User: What is the starting design, and how does it sit on its target?
The target, a bacterial ECF-type RNA polymerase sigma factor: MKNLSDELIWRSLKEGNIEAFEILFKNFYPRLFNYGLKISRDIVLTEDSLQDFFLYIYERRQNLSSLETIAPYLFSSYRRFIIKMIQKGKKSRMLRDLDKNMIDLQFTPEEVITKQEATSFREKNLTLILNKLPKRQREVIYLKYYCDLKTIEIAEVMEINYQSVVNTIHKAIKNLREDVSISHLLNS
The starting nanobody: QVQLVETGGGLVQAGGSLRLSCAASGSISSINFMGWFRQAPGKEREFVATISWSGGGTYYADSVKGRFTISRDNGKNMVYLQMHSLKPEDTAIYYCAADDGPLPLSDNDADYWGQGTQVTVSS

The predicted pose of the binder on its target:
Amino acid sequence: MKNLSDELIWRSLKEGNIEAFEILFKNFYPRLFNYGLKISRDIVLTEDSLQDFFLYIYERRQNLSSLETIAPYLFSSYRRFIIKMIQKGKKSRMLRDLDKNMIDLQFTPEEVITKQEATSFREKNLTLILNKLPKRQREVIYLKYYCDLKTIEIAEVMEINYQSVVNTIHKAIKNLREDVSISHLLNS
Amino acid sequence: QVQLVETGGGLVQAGGSLRLSCAASGSISSINFMGWFRQAPGKEREFVATISWSGGGTYYADSVKGRFTISRDNGKNMVYLQMHSLKPEDTAIYYCAADDGPLPLSDNDADYWGQGTQVTVSS
Repeated sequence: MKNLSDELIWRSLKEGNIEAFEILFKNFYPRLFNYGLKISRDIVLTEDSLQDFFLYIYERRQNLSSLETIAPYLFSSYRRFIIKMIQKGKKSRMLRDLDKNMIDLQFTPEEVITKQEATSFREKNLTLILNKLPKRQREVIYLKYYCDLKTIEIAEVMEINYQSVVNTIHKAIKNLREDVSISHLLNS
Repeated sequence: QVQLVETGGGLVQAGGSLRLSCAASGSISSINFMGWFRQAPGKEREFVATISWSGGGTYYADSVKGRFTISRDNGKNMVYLQMHSLKPEDTAIYYCAADDGPLPLSDNDADYWGQGTQVTVSS
């Protein structure tokens, strides 16, 4: 159903079907919003940018390429959209100096606890351990486990080659295992 | 601003090969995509190929897939279009283009354009 509907939804959007646009918006808005908020750390800017982004897609719908899978296209495009909006907005000096290749993504205790409950994994310091990871590793982990993107899709979103994503995942998992082991020693 | 300068155009016989180059200068750190469009006499300008400036993503028009290859050298701020198996229908002015917007050049209008370079493919 989803696989068949992705290609059909996109084709219908390109043909001007407003119901297809509404389905696209509903299906992707929550995940794109949460991702945008990680990038901008500003709820209002994220809401504005995401609304503008979907309008931008709609206005250009007739010129869009055919897609088999929608998620990597929207995530990569929105990532570029919100970064440009942040840079033009002249927000804090930290945000104006944003490295588009190295987003400083931070995990919140709430989203980490929710994921632990869903997986039956229990580590009291997991949020702190995750936030110690290098920036690229944090973004890859977020896209993989909170956005449910496949490795090849993450490569598209972050604009890095597939093997770099694989290596980044392996490094992140290794670092997490080491820090979890140390955490258990200190807590025991 | 971004300035784009194409080189490498010329006359070539059908079946031949040609390599176009595009040198970028100016405020290039904001560019997300670079690529090529072409315009044949009496026709509208059409997309040919684009490459992500920071990643490895490439996109091609169906009419050139398998015959053309786009590549980049970020150290020299260059984009290349290697053309093989050229046909008379490939005769056009080829324009280098760049954009700092969110969509690939296949899906968006480019903000920056070069002057164009003529490619003529004789039968």

Expert: All structures and outcomes here are computed, not measured, with each binding change reflecting how a structure predictor rates that variant's interface. Residues are numbered sequentially, without an antibody scheme.

The binder's CDR3 lies against a largely helical surface. Its Pro102, Leu103 and Pro104 cover target Tyr56, Ile57, Tyr73 and Phe81, while its Asp100 forms a salt bridge with target Lys84. Binder positions 106 to 108 add hydrogen bonds. CDR1 reaches the target's Arg80 and Lys100, and CDR2 its Glu159.

User: How does S30Q+D107W fare? Binder Ser30 grazes target Lys100, while Asp107 packs against target Leu64 and Ser65 and hydrogen-bonds to Ser65 and Tyr73.

Expert: The mutant underperforms in silico, so the start remains the working design. Gln30 still only grazes Lys100, and Trp107 rests on target Asn63. Losing the aspartate's hydrogen bonds may contribute, though neither substitution is tested alone.

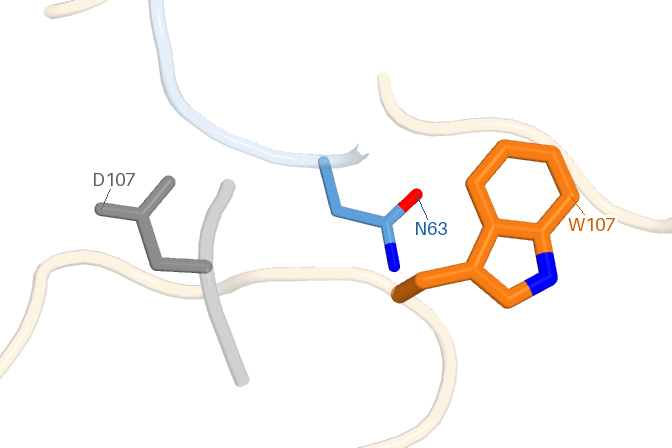
D107W near target Asn63, with the old binder overlaid on the new pose, the old side chain gray, the new one orange and target residues blue. Only one of the repeated predictions is pictured each time, with dashes for its possible hydrogen bonds; the text goes by what most predictions agree on, which may be fewer bonds.

User: What about S54R+D107E+N108S? Besides changing Asp107, it replaces binder Ser54, hydrogen-bonded to target Glu159, and Asn108, hydrogen-bonded to target Tyr56 and Arg60.

Expert: It is inferior by the score. Arg54 makes a salt bridge with Glu159, but Glu107 and Ser108 only brush target Asn63 and Arg60, respectively. Binder Asn32 and Ser52 also lose hydrogen bonds. The contacts gained apparently fail to offset these losses.

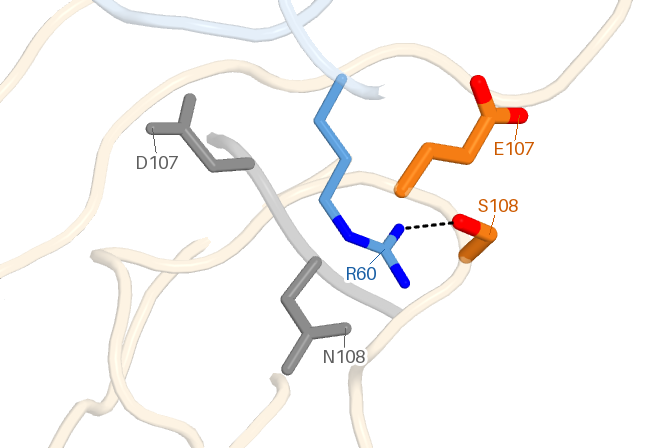
D107E and N108S with target Arg60, the old binder overlaid on the new pose.

User: And S30K+S54Y+S106D? Binder Ser30 skims target Lys100, Ser54 hydrogen-bonds to target Glu159, and Ser106 to target Ser65.

Expert: The predicted effect is strongly negative. No reliable pose emerges, so there are no new contacts to interpret. Three small serines give way to larger or charged residues, and any of them could be responsible.

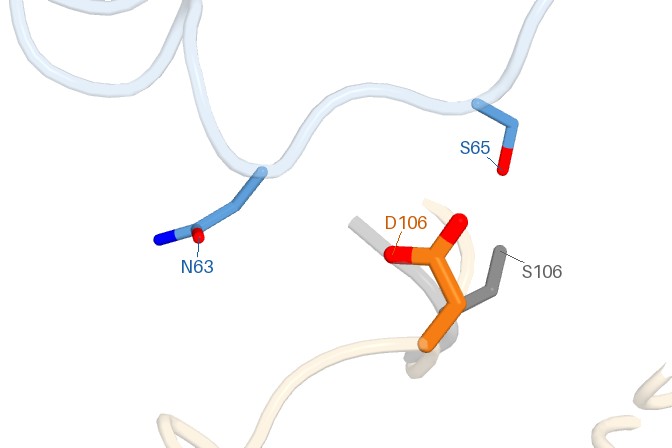
S106D near target Asn63 and Ser65, with the mutant overlaid on the earlier pose.

User: What happens with N32E+D107Y? Binder Asn32 lies against target Arg80 and hydrogen-bonds to Lys100, and Asp107 engages target Leu64, Ser65 and Tyr73.

Expert: This pair is predicted to diminish binding sharply, and its placement is uncertain. Glutamate might seem suited to two basic neighbors, but any benefit is invisible alongside Tyr107. Both aromatic residues tried at 107 appear in weaker-rated mutants, hinting that bulk is unwelcome there.

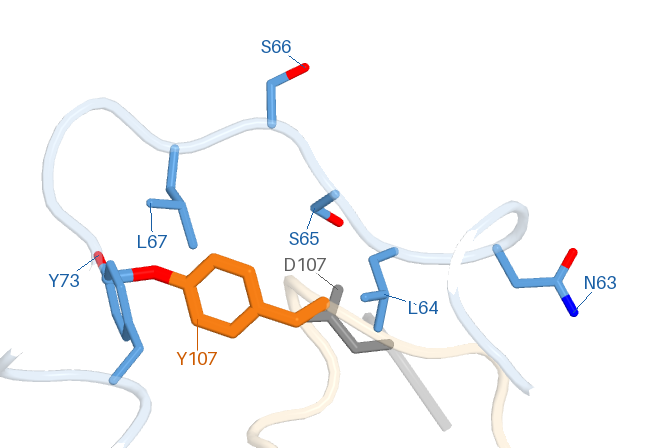
D107Y with target Asn63, Leu64, Ser65, Ser66, Leu67 and Tyr73.

User: How about G57T+D107S? Binder Gly57 has no consistent target contact, while Asp107 holds its hydrogen bonds to target Ser65 and Tyr73.

Expert: This mutant outperforms the start in silico and becomes the working design. Thr57 packs against target Glu156, and Ser107 against target Asn63. Binder Tyr59 now meets target Tyr73 and Glu156, and binder Ser106 hydrogen-bonds to the Asn63 backbone.

Threonine offers a contact surface that glycine lacks, and a small residue at 107 may let CDR3 settle, but their contributions cannot be separated. The aspartate's hydrogen bonds are evidently dispensable in this combination.

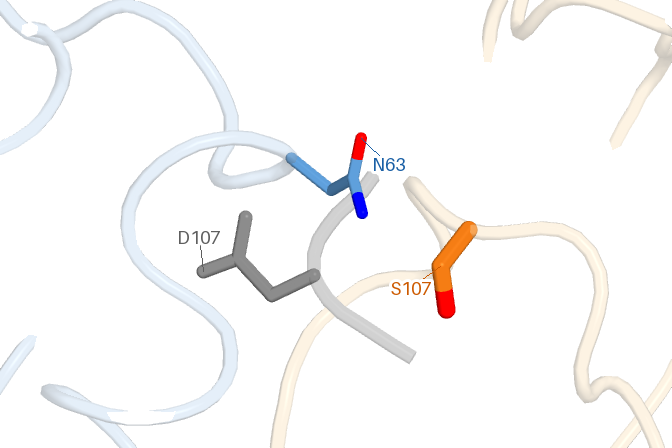
D107S beside target Asn63, the old binder overlaid on the new pose.

User: What does T57R+G101W do? Binder Thr57 rests on target Glu156, and Gly101 lightly touches target Arg80 and Lys84.

Expert: It is predicted to destabilize the complex severely, leaving no dependable pose. Arginine could in principle pair with Glu156, but two very large side chains arrive together, and either might crowd the interface.

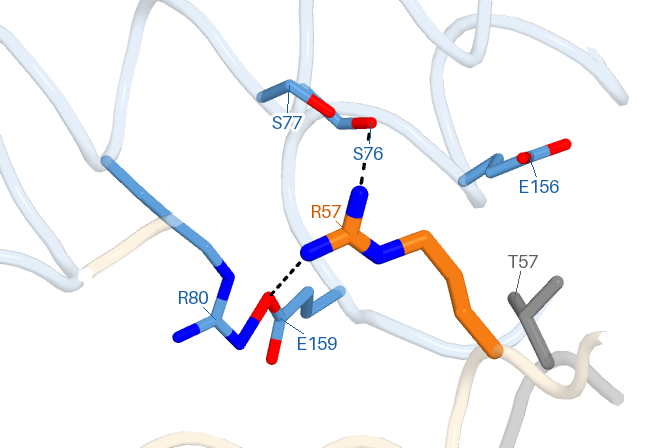
T57R with target Ser76, Ser77, Arg80, Glu156 and Glu159.

User: And L105S? Binder Leu105 makes only glancing contact with target Ser65.

Expert: The mutant is far inferior by the score. Ser105 has no persistent target contact, but losing so faint a touch hardly explains the drop. Leucine may help support the shape of CDR3 in a way that a small polar residue cannot.

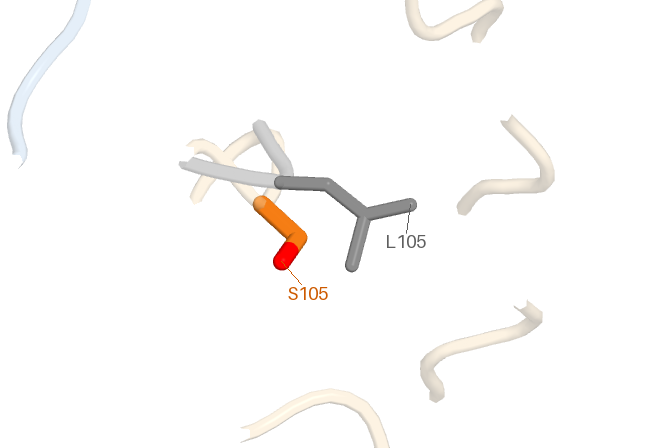
L105S, with no target residue near enough to be drawn.

User: What comes of L103Y+P104Q? Binder Leu103 packs against target Tyr56, Ile57 and Tyr73, and Pro104 against Tyr73.

Expert: It underperforms badly in silico, with no trustworthy pose. Tyrosine brings bulk and a hydroxyl to a hydrophobic patch, while glutamine removes proline's backbone constraint. Either could upset the fit.

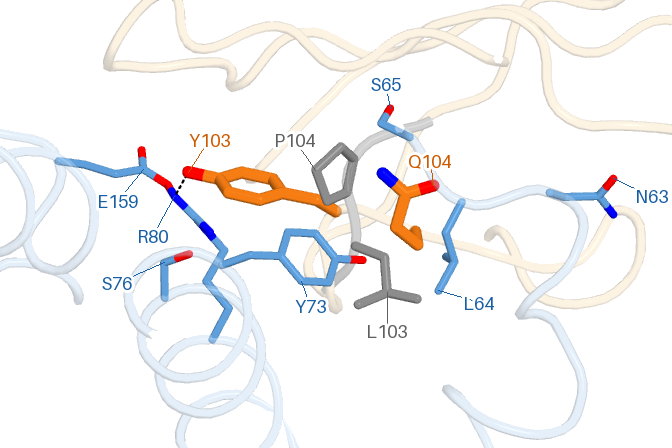
L103Y and P104Q with target Asn63, Leu64, Ser65, Tyr73, Ser76, Arg80 and Glu159.

User: How does P102I+S106W compare? Binder Pro102 sits against target Tyr56, Arg80 and Phe81, with a backbone hydrogen bond to Arg80. Ser106 bonds to the target's Asn63 backbone and touches Leu64.

Expert: A steep loss of binding is predicted, and the binder cannot be placed with confidence. Isoleucine keeps position 102 hydrophobic but lacks the ring that may shape this turn. Tryptophan could also simply be too large at 106.

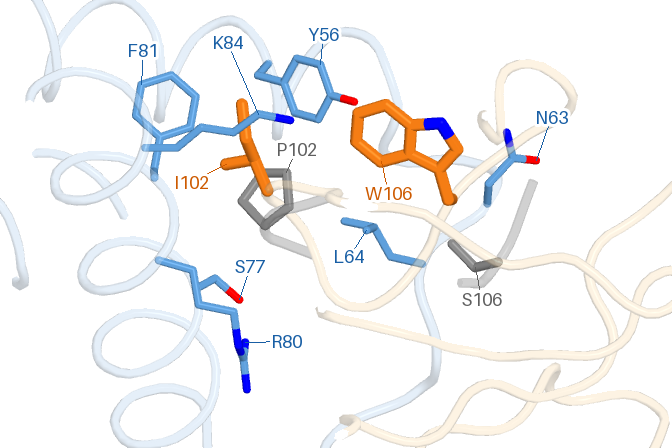
P102I and S106W with target Tyr56, Asn63, Leu64, Ser77, Arg80, Phe81 and Lys84.

User: What about D100E+G101V? Binder Asp100 holds target Lys84 through a salt bridge and a backbone hydrogen bond, and Gly101 brushes target Arg80 and Lys84.

Expert: The predicted effect is heavily negative, with the pose unresolved. Glutamate preserves the charge but extends its reach, and valine branches right beside the backbone. Either might distort the loop near Lys84.

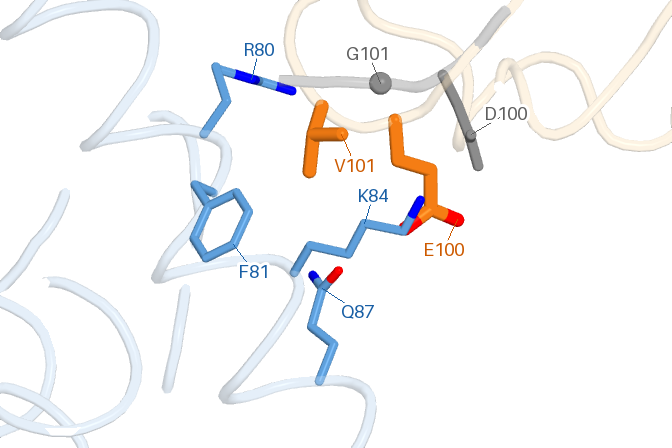
D100E and G101V with target Arg80, Phe81, Lys84 and Gln87.

User: And G101H, replacing that same lightly contacting glycine?

Expert: It is predicted to boost binding and is carried into the working design. His101 just reaches target Tyr56 while still skimming Arg80 and Lys84. This substitution stands alone, so it earns the credit, although such faint contacts explain little. Position 101 can clearly hold a side chain, so the trouble with the tryptophan and valine mutants may lie in those particular shapes or in their accompanying substitutions.

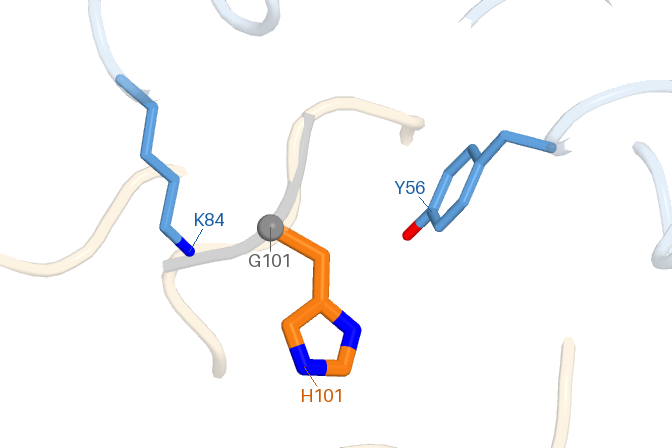
G101H with target Tyr56 and Lys84.

User: What happens with L103I+L105P+S106P? Binder Leu103 contacts target Tyr56, Ile57 and Tyr73, Leu105 grazes target Ser65, and Ser106 hydrogen-bonds to the target's Asn63 backbone.

Expert: The mutant is superior by the score, and all three substitutions enter the working design. Ile103 nestles against target Phe53, Tyr56, Ser77 and Phe81. Pro105 packs on target Leu64, while Pro106 has no lasting contact. Binder His101 now packs against Tyr56, although binder Tyr59 loses its hydrogen bond to target Glu156.

The prolines plausibly stiffen CDR3 while isoleucine fits the aromatic patch, but none is tested separately. Unlike serine, proline also keeps position 105 nonpolar.

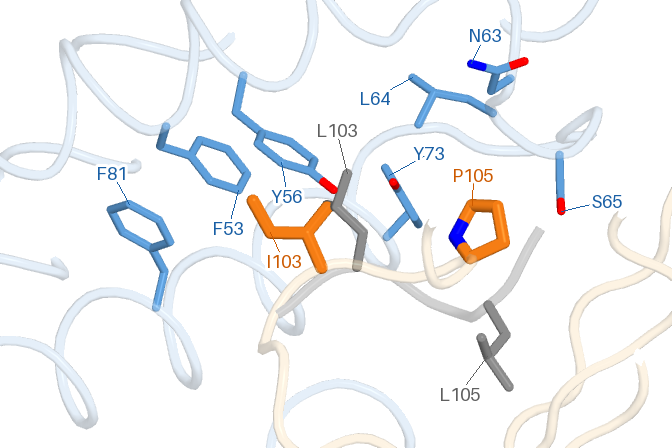
L103I and L105P with target Phe53, Tyr56, Asn63, Leu64, Ser65, Tyr73 and Phe81.

User: How does Y59P+P104V fare? Binder Tyr59 lies against target Ser65 and Tyr73, and Pro104 packs on Tyr73 and hydrogen-bonds to it through the backbone.

Expert: Marked destabilization of the complex is predicted, and no convincing pose remains. Both substitutions alter residues that contact target Tyr73. Proline at 59 could also disturb the strand following the CDR2 turn, so the cause is ambiguous.

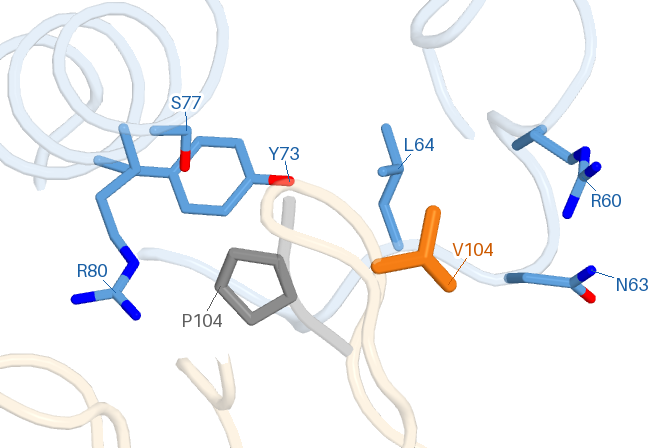
P104V with target Arg60, Asn63, Leu64, Tyr73, Ser77 and Arg80.

User: What about I103F? Binder Ile103 sits among target Phe53, Tyr56, Ser77 and Phe81.

Expert: It greatly underperforms the working design in silico. Phe103 keeps those neighbors and adds target Ile57, yet binder His101 loses its packing on Tyr56 and binder Ser54 its hydrogen bond to target Glu159. The larger ring probably shifts the binder. Together with the tyrosine mutant, this suggests that the site prefers an aliphatic side chain.

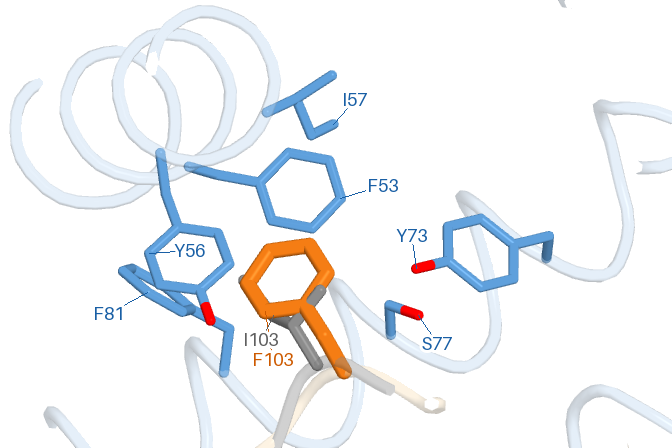
I103F with target Phe53, Tyr56, Ile57, Tyr73, Ser77 and Phe81.

User: And P104Y+P105T? Binder Pro104 packs against and hydrogen-bonds to target Tyr73, while Pro105 rests on target Leu64.

Expert: This one is predicted to diminish binding substantially. Tyr104 retains the backbone hydrogen bond but not the packing, and Thr105 only brushes target Tyr56, Asn63 and Leu64. Binder Tyr59 also stops packing on Tyr73. Removing two prolines likely loosens the loop along with its nonpolar contacts.

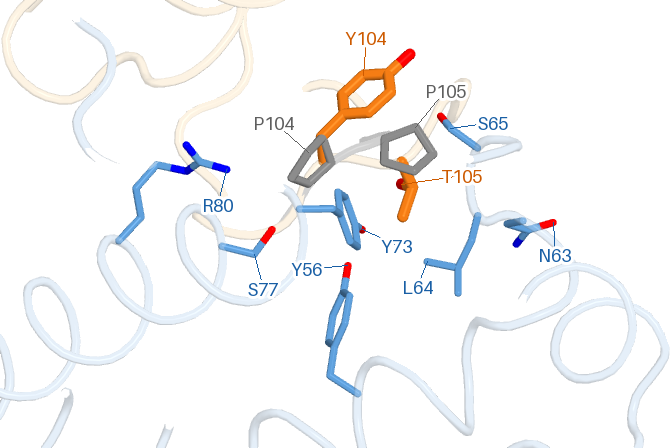
P104Y and P105T with target Tyr56, Asn63, Leu64, Ser65, Tyr73, Ser77 and Arg80.

User: What does F33Y do? Binder Phe33 packs against target Arg80.

Expert: Its predicted effect is large and negative. Tyr33 keeps the packing and even adds a hydrogen bond to Arg80, so the contacts do not account for the result. One possibility is that the hydroxyl costs more to bury than its bond returns.

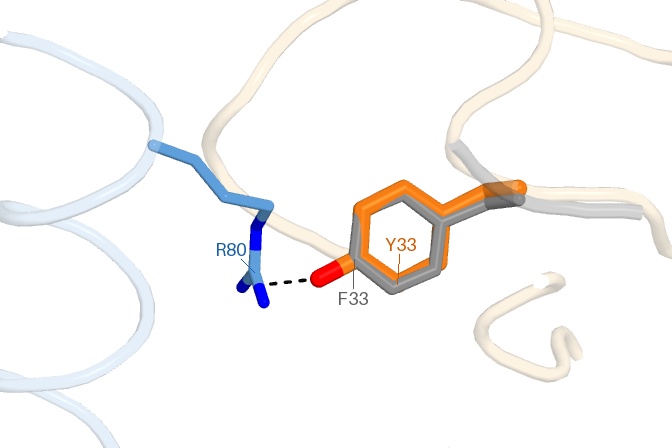
F33Y beside target Arg80.

User: How about S54A? Binder Ser54 hydrogen-bonds to target Glu159.

Expert: Predicted binding is essentially unchanged, and the working design keeps serine. Ala54 rests against Glu159 without the hydrogen bond, suggesting that this hydroxyl contributes little.

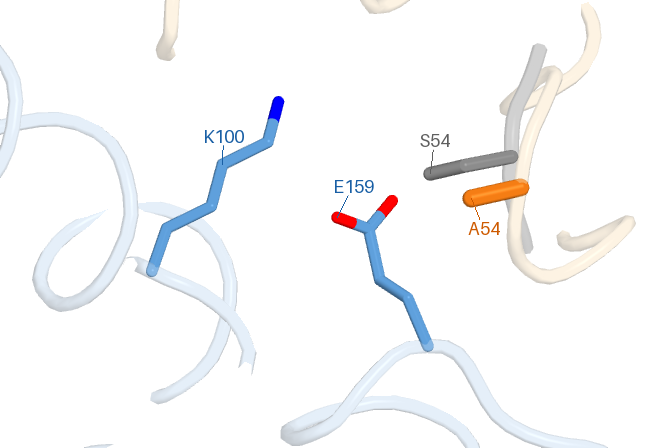
S54A with target Lys100 and Glu159.

User: Which design is best overall?

Expert: The one carrying G57T+G101H+L103I+L105P+S106P+D107S, which is far superior to the start by the score and has a confidently predicted interface.
Its sequence: QVQLVETGGGLVQAGGSLRLSCAASGSISSINFMGWFRQAPGKEREFVATISWSGGTTYYADSVKGRFTISRDNGKNMVYLQMHSLKPEDTAIYYCAADDHPIPPPSNDADYWGQGTQVTVSS

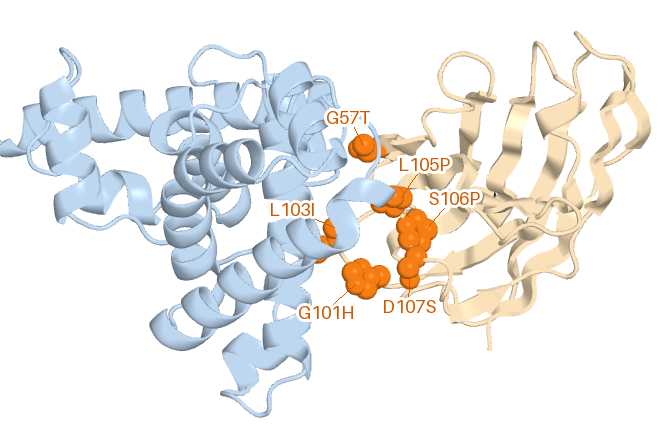
The final complex, with the target pale blue, the binder pale orange and the side chains that differ from the start as orange spheres.

User: So what does this target want from a binder?

Expert: The predictions favor a proline-rich CDR3 against the target's aromatic patch. Binder Pro102 covers target Arg80, Phe81 and Lys84, aliphatic Ile103 fits among Phe53, Tyr56 and Phe81, Pro104 meets Tyr73, and Pro105 meets Leu64. Beside them, the binder does best with aspartate at 100 for target Lys84, histidine at 101 near target Tyr56, and compact residues at 106 and 107.

Around that core, the favored binder has phenylalanine at 33 against target Arg80, threonine at 57 against Glu156, and tyrosine at 59 against Ser65 and Tyr73. Its framework Asp62 pairs with target Lys14, though that position is untested. Serine or alanine serves at 54.

The clearest substitutions to avoid are phenylalanine at 103, tyrosine at 33 and serine at 105. Replacing the prolines at 102 or 104, or putting bulky aromatics at 106 or 107, also looks unfavorable, though that evidence comes only from combined substitutions.